# Editing an antibody against a Caenorhabditis nuclear receptor domain-containing protein

The target is a nuclear receptor domain-containing protein from Caenorhabditis, or possibly one domain of it. Its site spans helices, loops and short strands, mixing hydrophobic side chains with positive charges and accessible backbone.

Target sequence: MSPAFEICTVCEVRANVELRYGAVCCNACRIFFYRNFRSLDFPSECQTPGQCHDNWKWCEYCHFKKCVSAGMRPPLKYFLER

Starting antibody Fv: VH: QVQLKESGPGLVAPSQSLSITCTVSGFSFPYPEDHWVRQPPGKGLEWLGVIDFINIKTYNSALMSRVSISKDNSKSQVFLKMKSLQTDDTAMYYCARMYIFTGEDGLYTTYWGQGTSVTVSS VL: QAVVTQESALTTSPGETVTLTCRSSTGAVTTRNRANWVQEKPDHLFTGLIGGTSNRNPGVPARFSGSLIGDKAALTITGAQTEDEAIYFCALYASLVWVFGGGTKLTVL

Co-folded model of the target and the binder:
């Protein structure tokens, strides 16, 4: 089925969305999650404390937090190679 | 397999603080989510909170002013701290490790510790 | 604050099929609530059975299955056995928190 034009559950922007990684998300949030769950160097805290309410998309920690809070989880296959 | 073991003080006086350590051993997937749950005598389960693989912490709203969860990945330990204990905080305290993976080989599993008894008594 | 409701007790017999349910005070249970089912046996032995509505934990017998039935999450035991006598808790995820139901005591006679 083609992607739907609906609200992304991560960023709350109306966009083309799909069910990926366990959440209905836009392509930008899907790619962001993919890049960050593969990283061995996760941000451990907010990089701009007190400033992320309006600008959370510029903070890797807060953006990834929203991905995880929306229900995103990595696929197991990326870790079975070990 | 994954094994969890809680270690706590046993007996705590009212108004004091509680610290419990959960030590995780055995095989480990990446991206654990570590929960704390308690069960008062003769009652059901109460979820206390979680710390996930990127250190996002979420707590039971009724308890969030008194509960803190942290971890030390280098020691495979998860910590529960709770302040201002009262007699109704008497319970068995459990850690539980959850793994959630999506995709065609999706995996959802939860491993429970044996629990540690905490009695709050003057 | 959500209240999660389960049957307080159910009785079944070996070989029978029994279904336990889990209802939320805030509305219909969906896959977004990630229903979890946990078994408690004496003494305080907890075993995860089902997560994410229907995903059986590794090593859990195939007679245990999870689903959504109407507006509720459900745990079905197909061909109950005497060792299935236990307390079964469900937990639902909503608004970043987990809430446990009160537990169902299953008796197998």
């Amino acid at each position: 089925m083609s992607p739907a034009f609906e609200i992304c559950t991560v960023c709350e922007v109306r966009a083309n969305v799909e069910l990926r990684y366990g959440a209905v998300c836009c392509n930008a949030c899907r790619i962001f999650f993919y890049r960050n769950f593969r990283s061995l160097d996760f941000p451990s805290e907010c990089q701009t404390p007190g400033q992320c309410h309006d600008n959370w998309k510029w903070c890797e920690y807060c953006h990834f937090k929203k991905c995880v809070s929306a229900g995103m989880r990595p696929p197991l296959k990326y870790f079975l190679e070990r | 397999q994954v094994q969890l073991k809680e270690s706590g003080p046993g007996l705590v006086a009212p108004s004091q603080s509680l610290s419990i350590t959960c030590t995780v051993s055995g095989f480990s997937f990446p991206y654990p989510e570590d929960h704390w749950v308690r069960q008062p005598p003769g009652k059901g389960l109460e979820w206390l909170g979680v710390i996930d693989f990127i250190n996002i912490k979420t707590y039971n709203s009724a308890l969030m002013s008194r509960v803190s969860i942290s971890k030390d990945n280098s020691k495979s330990q998860v910590f529960l701290k709770m302040k201002s204990l009262q007699t109704d905080d008497t319970a068995m305290y459990y850690c539980a490790r959850m793994y959630i993976f999506t995709g065609e080989d999706g995996l959802y599993t939860t491993y429970w510790g044996q629990g540690t008894s905490v009695t709050v008594s003057s | 604050q959500a209240v999660v409701t389960q049957e307080s007790a159910l009785t079944t017999s070996p070989g029978e099929t029994v279904t336990l349910t889990c209802r939320s005070s805030t509305g219909a249970v969906t896959t977004r609530n990630r229903a979890n089912w946990v078994q408690e046996k004496p003494d305080h032995l907890f075993t995860g059975l089902i997560g994410g509505t229907s995903n059986r934990n590794p090593g859990v017998p195939a007679r245990f299955s999870g689903s959504l039935i109407g507006d509720k999450a459900a745990l079905t035991i197909t061909g109950a056995q005497t060792e299935d006598e236990a307390i079964y808790f469900c937990a639902l995820y909503a608004s970043l928190v987990w809430v446990f139901g009160g537990g169902t005591k299953l008796t197998v006679l």

Antibody residues carry H: for the heavy chain or L: for the light chain, and unprefixed residues belong to the target. Numbering is sequential along each chain. All structures and outcomes are computed, and none has been checked by experiment.

## H:p.Ile100Tyr/L:p.Arg34Tyr

H:Ile100 in CDR-H3 rests against the target's Arg73, and L:Arg34 in CDR-L1 puts a like charge near that same arginine. What happens when both become tyrosine?

Predicted affinity decreases, so the starting design remains the current lead. The complex cannot be modelled with confidence. Two rings may crowd Arg73, but neither edit can be blamed individually.

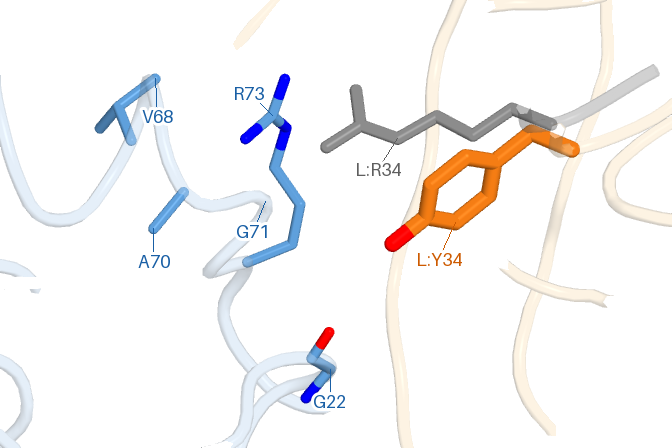
L:p.Arg34Tyr near Gly71 and Arg73, with the old side chain gray, the new one orange and target residues blue. Each close-up shows one of several predicted models, with close polar atoms joined by dashes; the text counts only contacts that most of the models share.

## H:p.Phe101Leu/H:p.Thr102Ile

In CDR-H3, H:Phe101 covers Pro74, Pro75, Leu76 and Phe79. H:Thr102 touches Tyr21 and Arg73 and hydrogen-bonds to the backbone of Arg73, Pro74 and Leu76. How do leucine and isoleucine fare here?

The pair lowers predicted affinity and is dropped. No reliable binding geometry emerges. Leucine lacks the broad ring and isoleucine lacks the hydroxyl, and either loss could matter.

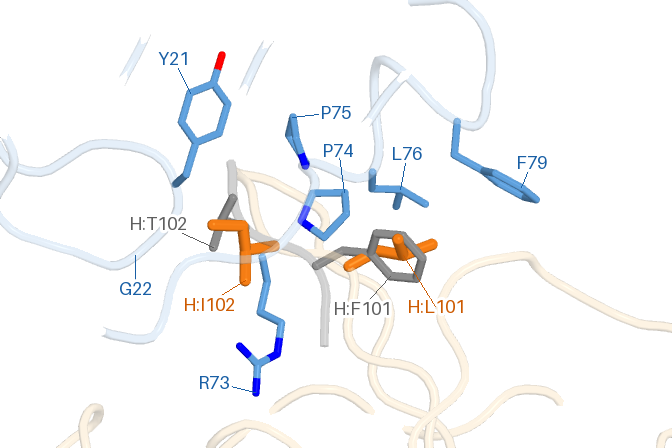
H:p.Phe101Leu/H:p.Thr102Ile beside Tyr21, Arg73 through Leu76, and Phe79.

## L:p.Leu96Ala

L:Leu96 in CDR-L3 leans on Ser69. Does trimming it to alanine make a difference?

Predicted affinity is about the same, and leucine stays. Alanine only grazes Ser69, H:Thr102 loses two hydrogen bonds, and H:Leu107 leaves Leu76. These contacts seem to contribute little on balance.

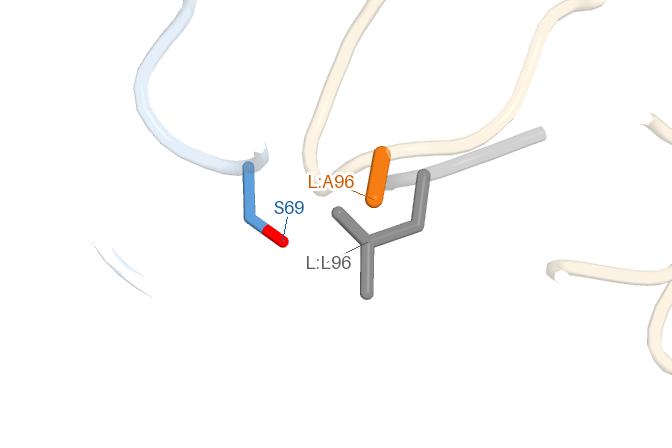
L:p.Leu96Ala next to Ser69.

## H:p.Tyr31Phe

H:Tyr31 in CDR-H1 sits among Phe42, Pro74 and Phe79 and hydrogen-bonds to the Phe37 backbone. What follows from removing its hydroxyl?

Predicted affinity increases, and this design becomes the current lead. Phenylalanine gives up the hydrogen bond, keeps the three packing partners and adds Phe37 and Leu40. H:Ile54 also gains contact with Lys65 and a bond from its backbone to Tyr61. Burying a hydroxyl means stripping away its water, and in such oily surroundings one hydrogen bond probably does not repay that cost.

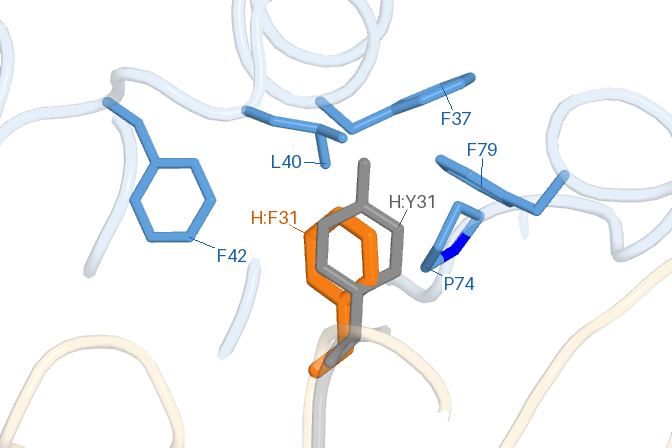
H:p.Tyr31Phe among Phe37, Leu40, Phe42, Pro74 and Phe79.

## H:p.Phe101Trp/L:p.Arg34His

H:Phe101 lies on Pro74, Pro75, Leu76 and Phe79, while L:Arg34 is close to Arg73. What comes of a larger ring at the first position and a mostly neutral histidine at the second?

Predicted affinity decreases sharply, and neither edit is kept. The antibody has no dependable placement. Tryptophan may be too bulky for the patch, although histidine could share the responsibility.

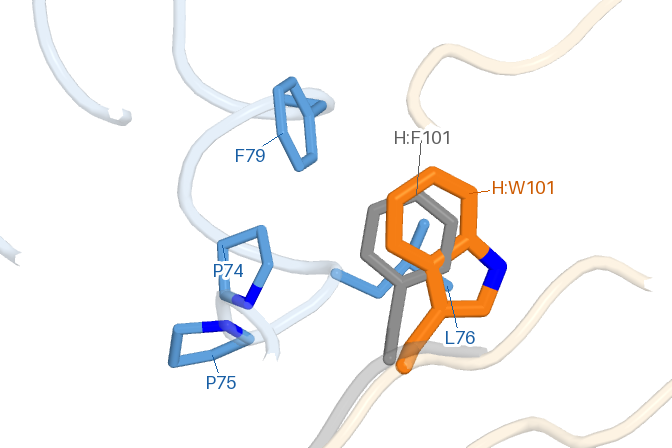
H:p.Phe101Trp against Pro74, Pro75, Leu76 and Phe79.

## L:p.Arg34Ile

The positive charge of L:Arg34 lies near that of Arg73. What does an uncharged isoleucine do as the only edit?

It decreases predicted affinity, so arginine stays. Isoleucine makes no lasting contact with the target. Arginine's long, polar side chain may offer something that outweighs the repulsion, which would also fit the designs containing tyrosine and histidine here.

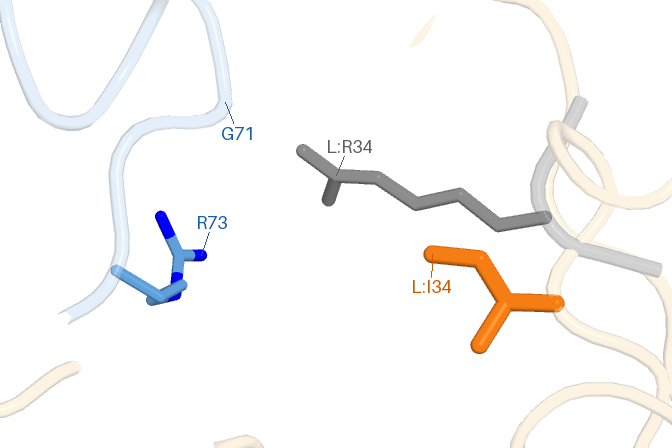
L:p.Arg34Ile with Gly71 and Arg73.

## H:p.Ile56Arg/H:p.Phe101Ile

H:Ile56 in CDR-H2 touches Lys65, and H:Phe101 covers the patch around Pro75. How does the design respond to arginine and isoleucine, respectively?

A large decrease in predicted affinity leaves the current lead in place. The modelled complex is too uncertain to read contacts from. Arginine might repel Lys65 and branched isoleucine might fit the patch poorly, but the effects cannot be separated.

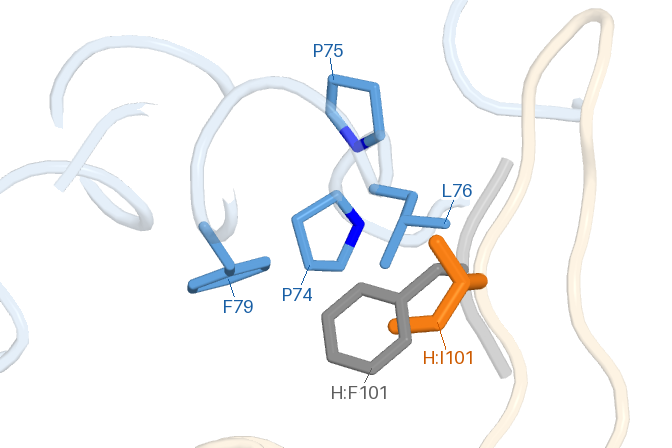
H:p.Phe101Ile facing Pro74, Pro75, Leu76 and Phe79.

## H:p.Asn55Tyr/H:p.Asp105Phe

H:Asn55 in CDR-H2 hydrogen-bonds to the Ser44 backbone, and H:Asp105 in CDR-H3 just brushes Leu76. What if both small polar residues become aromatic?

Predicted affinity decreases, and the pair is set aside. No convincing arrangement is found for the complex. Losing the asparagine's bond is one possible cause, and added bulk at either position is another.

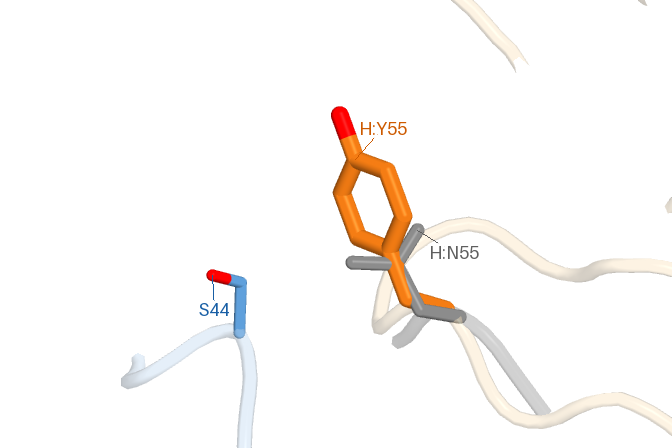
H:p.Asn55Tyr beside Ser44.

## H:p.Phe101Asp

The partners of H:Phe101 are two prolines, Leu76 and Phe79. What is the effect of aspartate alone?

The edit brings a decrease in predicted affinity, so phenylalanine remains. The binding geometry is unresolved, but a short, charged side chain probably suits this nonpolar surface badly. A preference for phenylalanine also fits the leucine, tryptophan and isoleucine designs, though each carries a second edit.

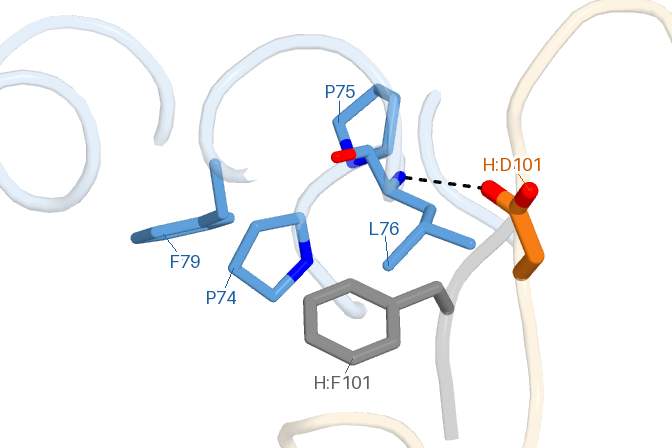
H:p.Phe101Asp at Pro74, Pro75, Leu76 and Phe79.

## H:p.Ile54Lys

H:Ile54 in CDR-H2 contacts Phe42, Phe64, Lys65 and Val68, and its backbone bonds to Tyr61. How does lysine fare in this largely hydrophobic setting?

Predicted affinity increases, making this the current lead. The antibody shifts on the target, and lysine lies along Phe37, Phe42 and Phe64 while hydrogen-bonding to the backbone of Asn36 and Ser39. Its carbon chain likely supplies hydrophobic packing while its amino tip reaches carbonyls, which isoleucine's side chain cannot bond to.

The shift may contribute too. H:Phe29 gains contact with Phe79 and H:Glu33 packs against Arg73, while H:Phe53 trades Val68 for Phe37 and H:Phe31 loses Phe42 and Phe79.

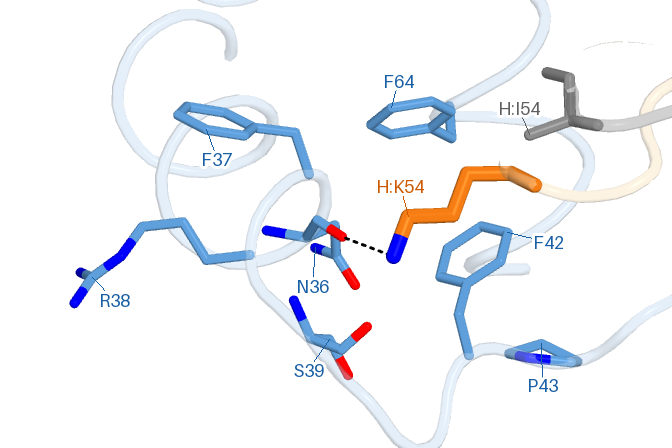
H:p.Ile54Lys among Asn36, Phe37, Ser39, Phe42 and Phe64.

## H:p.Asn55Arg

In the current lead, H:Asn55 only skims Ser44 and Tyr61. What does the longer arginine bring?

Predicted affinity holds roughly steady, and the edit is not adopted. Arginine settles against Ser44, a contact apparently too modest to matter.

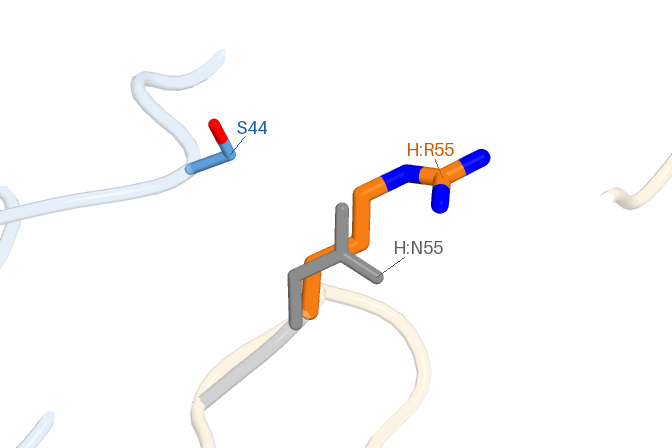
H:p.Asn55Arg next to Ser44.

## L:p.Tyr93Phe

L:Tyr93 in CDR-L3 hydrogen-bonds to the backbone of Val68 and Ser69. What happens when this tyrosine loses its hydroxyl?

There is little change in predicted affinity, and tyrosine is retained. Phenylalanine touches Ser69 without either bond. Those bonds may be worth about as much as the hydroxyl's interactions with water.

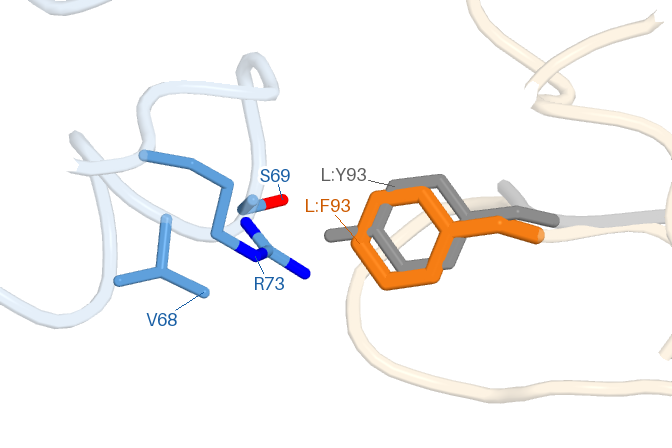
L:p.Tyr93Phe near Val68, Ser69 and Arg73.

## H:p.Phe53Leu/L:p.Ala94Pro

H:Phe53 in CDR-H2 presses on Phe37, Phe64 and Pro74, whereas L:Ala94 in CDR-L3 has no consistent target contact. What results from leucine at the first and proline at the second?

Together they increase predicted affinity, and both enter the current lead. Leucine has no stable contact, and proline scarcely reaches Gly71. H:Asn55 gains hydrogen bonds with Ser44 and Tyr61, H:Phe29 moves from Phe79 to Leu76, and L:Tyr93 loses both its bonds.

The edited residues' own contacts do not explain the gain. A smaller side chain may let CDR-H2 settle, or proline may stiffen CDR-L3, but neither edit is tested alone.

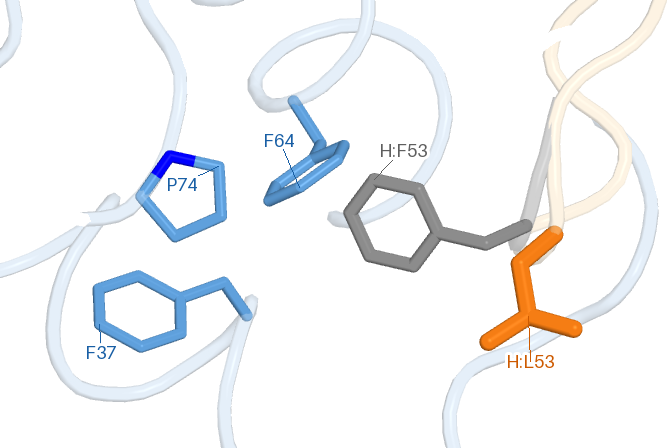
H:p.Phe53Leu with Phe37, Phe64 and Pro74.

## H:p.Leu107Ile

H:Leu107 in CDR-H3 now makes no regular contact with the target. Does moving its branch point matter?

Predicted affinity is essentially unchanged, so the current lead stands. Isoleucine also stays clear of the target, which probably explains the tolerance.

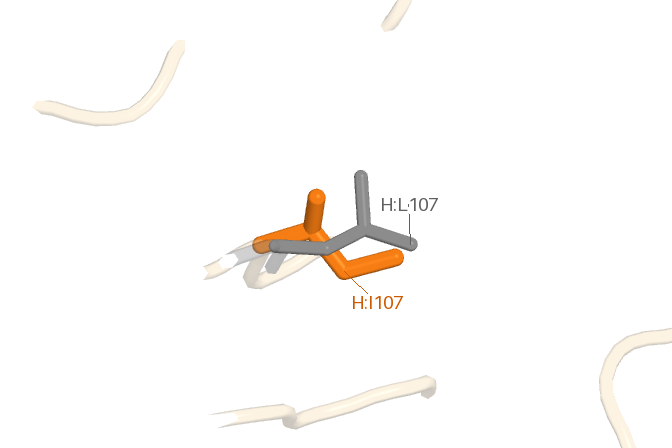
H:p.Leu107Ile, with no target residue near enough to draw.

## H:p.Thr102Ser

H:Thr102 touches Tyr21 and Arg73 and bonds to the backbone of Arg73 and Pro74. What if it loses its methyl group but keeps its hydroxyl?

The design is about level in predicted affinity, and threonine stays. Serine keeps the Tyr21 contact, the bond to Arg73 and the backbone-to-backbone bond with Pro74. It loses the Arg73 packing and the other Pro74 bond, while the H:Lys57 backbone gains a bond to Tyr61. A small hydroxyl side chain seems sufficient, consistent with the decrease in the paired design containing isoleucine here.

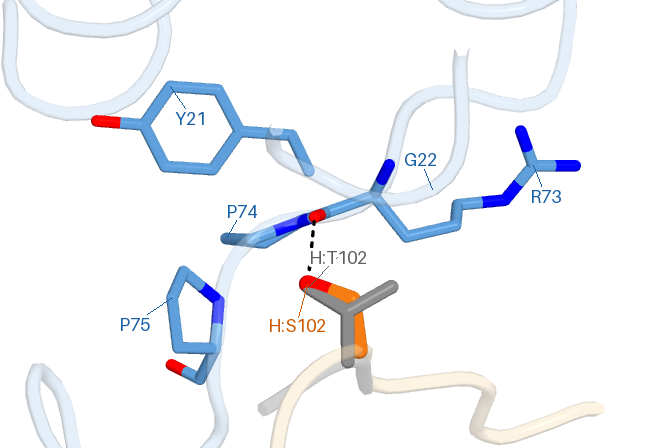
H:p.Thr102Ser beside Tyr21, Arg73 and Pro74.

## H:p.Tyr31Phe/H:p.Phe53Leu/H:p.Ile54Lys/L:p.Ala94Pro

The best design overall carries these four edits. Its predicted affinity is far higher than that of the start, and its interface is modelled with moderate confidence.

Final sequence: VH: QVQLKESGPGLVAPSQSLSITCTVSGFSFPFPEDHWVRQPPGKGLEWLGVIDLKNIKTYNSALMSRVSISKDNSKSQVFLKMKSLQTDDTAMYYCARMYIFTGEDGLYTTYWGQGTSVTVSS VL: QAVVTQESALTTSPGETVTLTCRSSTGAVTTRNRANWVQEKPDHLFTGLIGGTSNRNPGVPARFSGSLIGDKAALTITGAQTEDEAIYFCALYPSLVWVFGGGTKLTVL

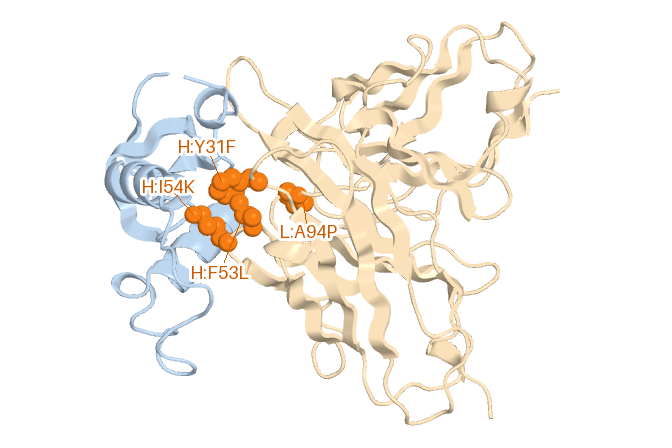
The final complex, with the target pale blue, the antibody pale orange and the changed side chains as orange spheres.

## What this target wants from a binder

The predictions favor phenylalanine at two hydrophobic spots: H:Phe101 on Pro74, Pro75, Leu76 and Phe79, and H:Phe31 against Phe37, Pro74 and Phe79. H:Phe29 and H:Pro30 extend this packing, and H:Ile56 covers Tyr61, Phe64 and Lys65.

They also favor polar groups that reach the target's backbone. H:Lys54 passes aromatic rings to bond with Asn36 and Ser39, while H:Thr102, or serine in its place, holds the loop at Arg73 and Pro74. Arg73 forms a salt bridge with H:Glu33, and nearby L:Arg34 appears worth keeping despite its charge; in the final model it bonds to the Gly71 backbone. H:Leu53 and L:Pro94 are favored as a pair.

The single edits at H:Asn55, H:Leu107, L:Tyr93 and L:Leu96 hardly move predicted affinity. The predictions argue against aspartate in place of H:Phe101 and isoleucine in place of L:Arg34. With less certainty, because the edits come in pairs, they also discourage the other replacements tried at those two positions, isoleucine for H:Thr102, arginine for H:Ile56, and aromatic rings for H:Asn55, H:Ile100 or H:Asp105.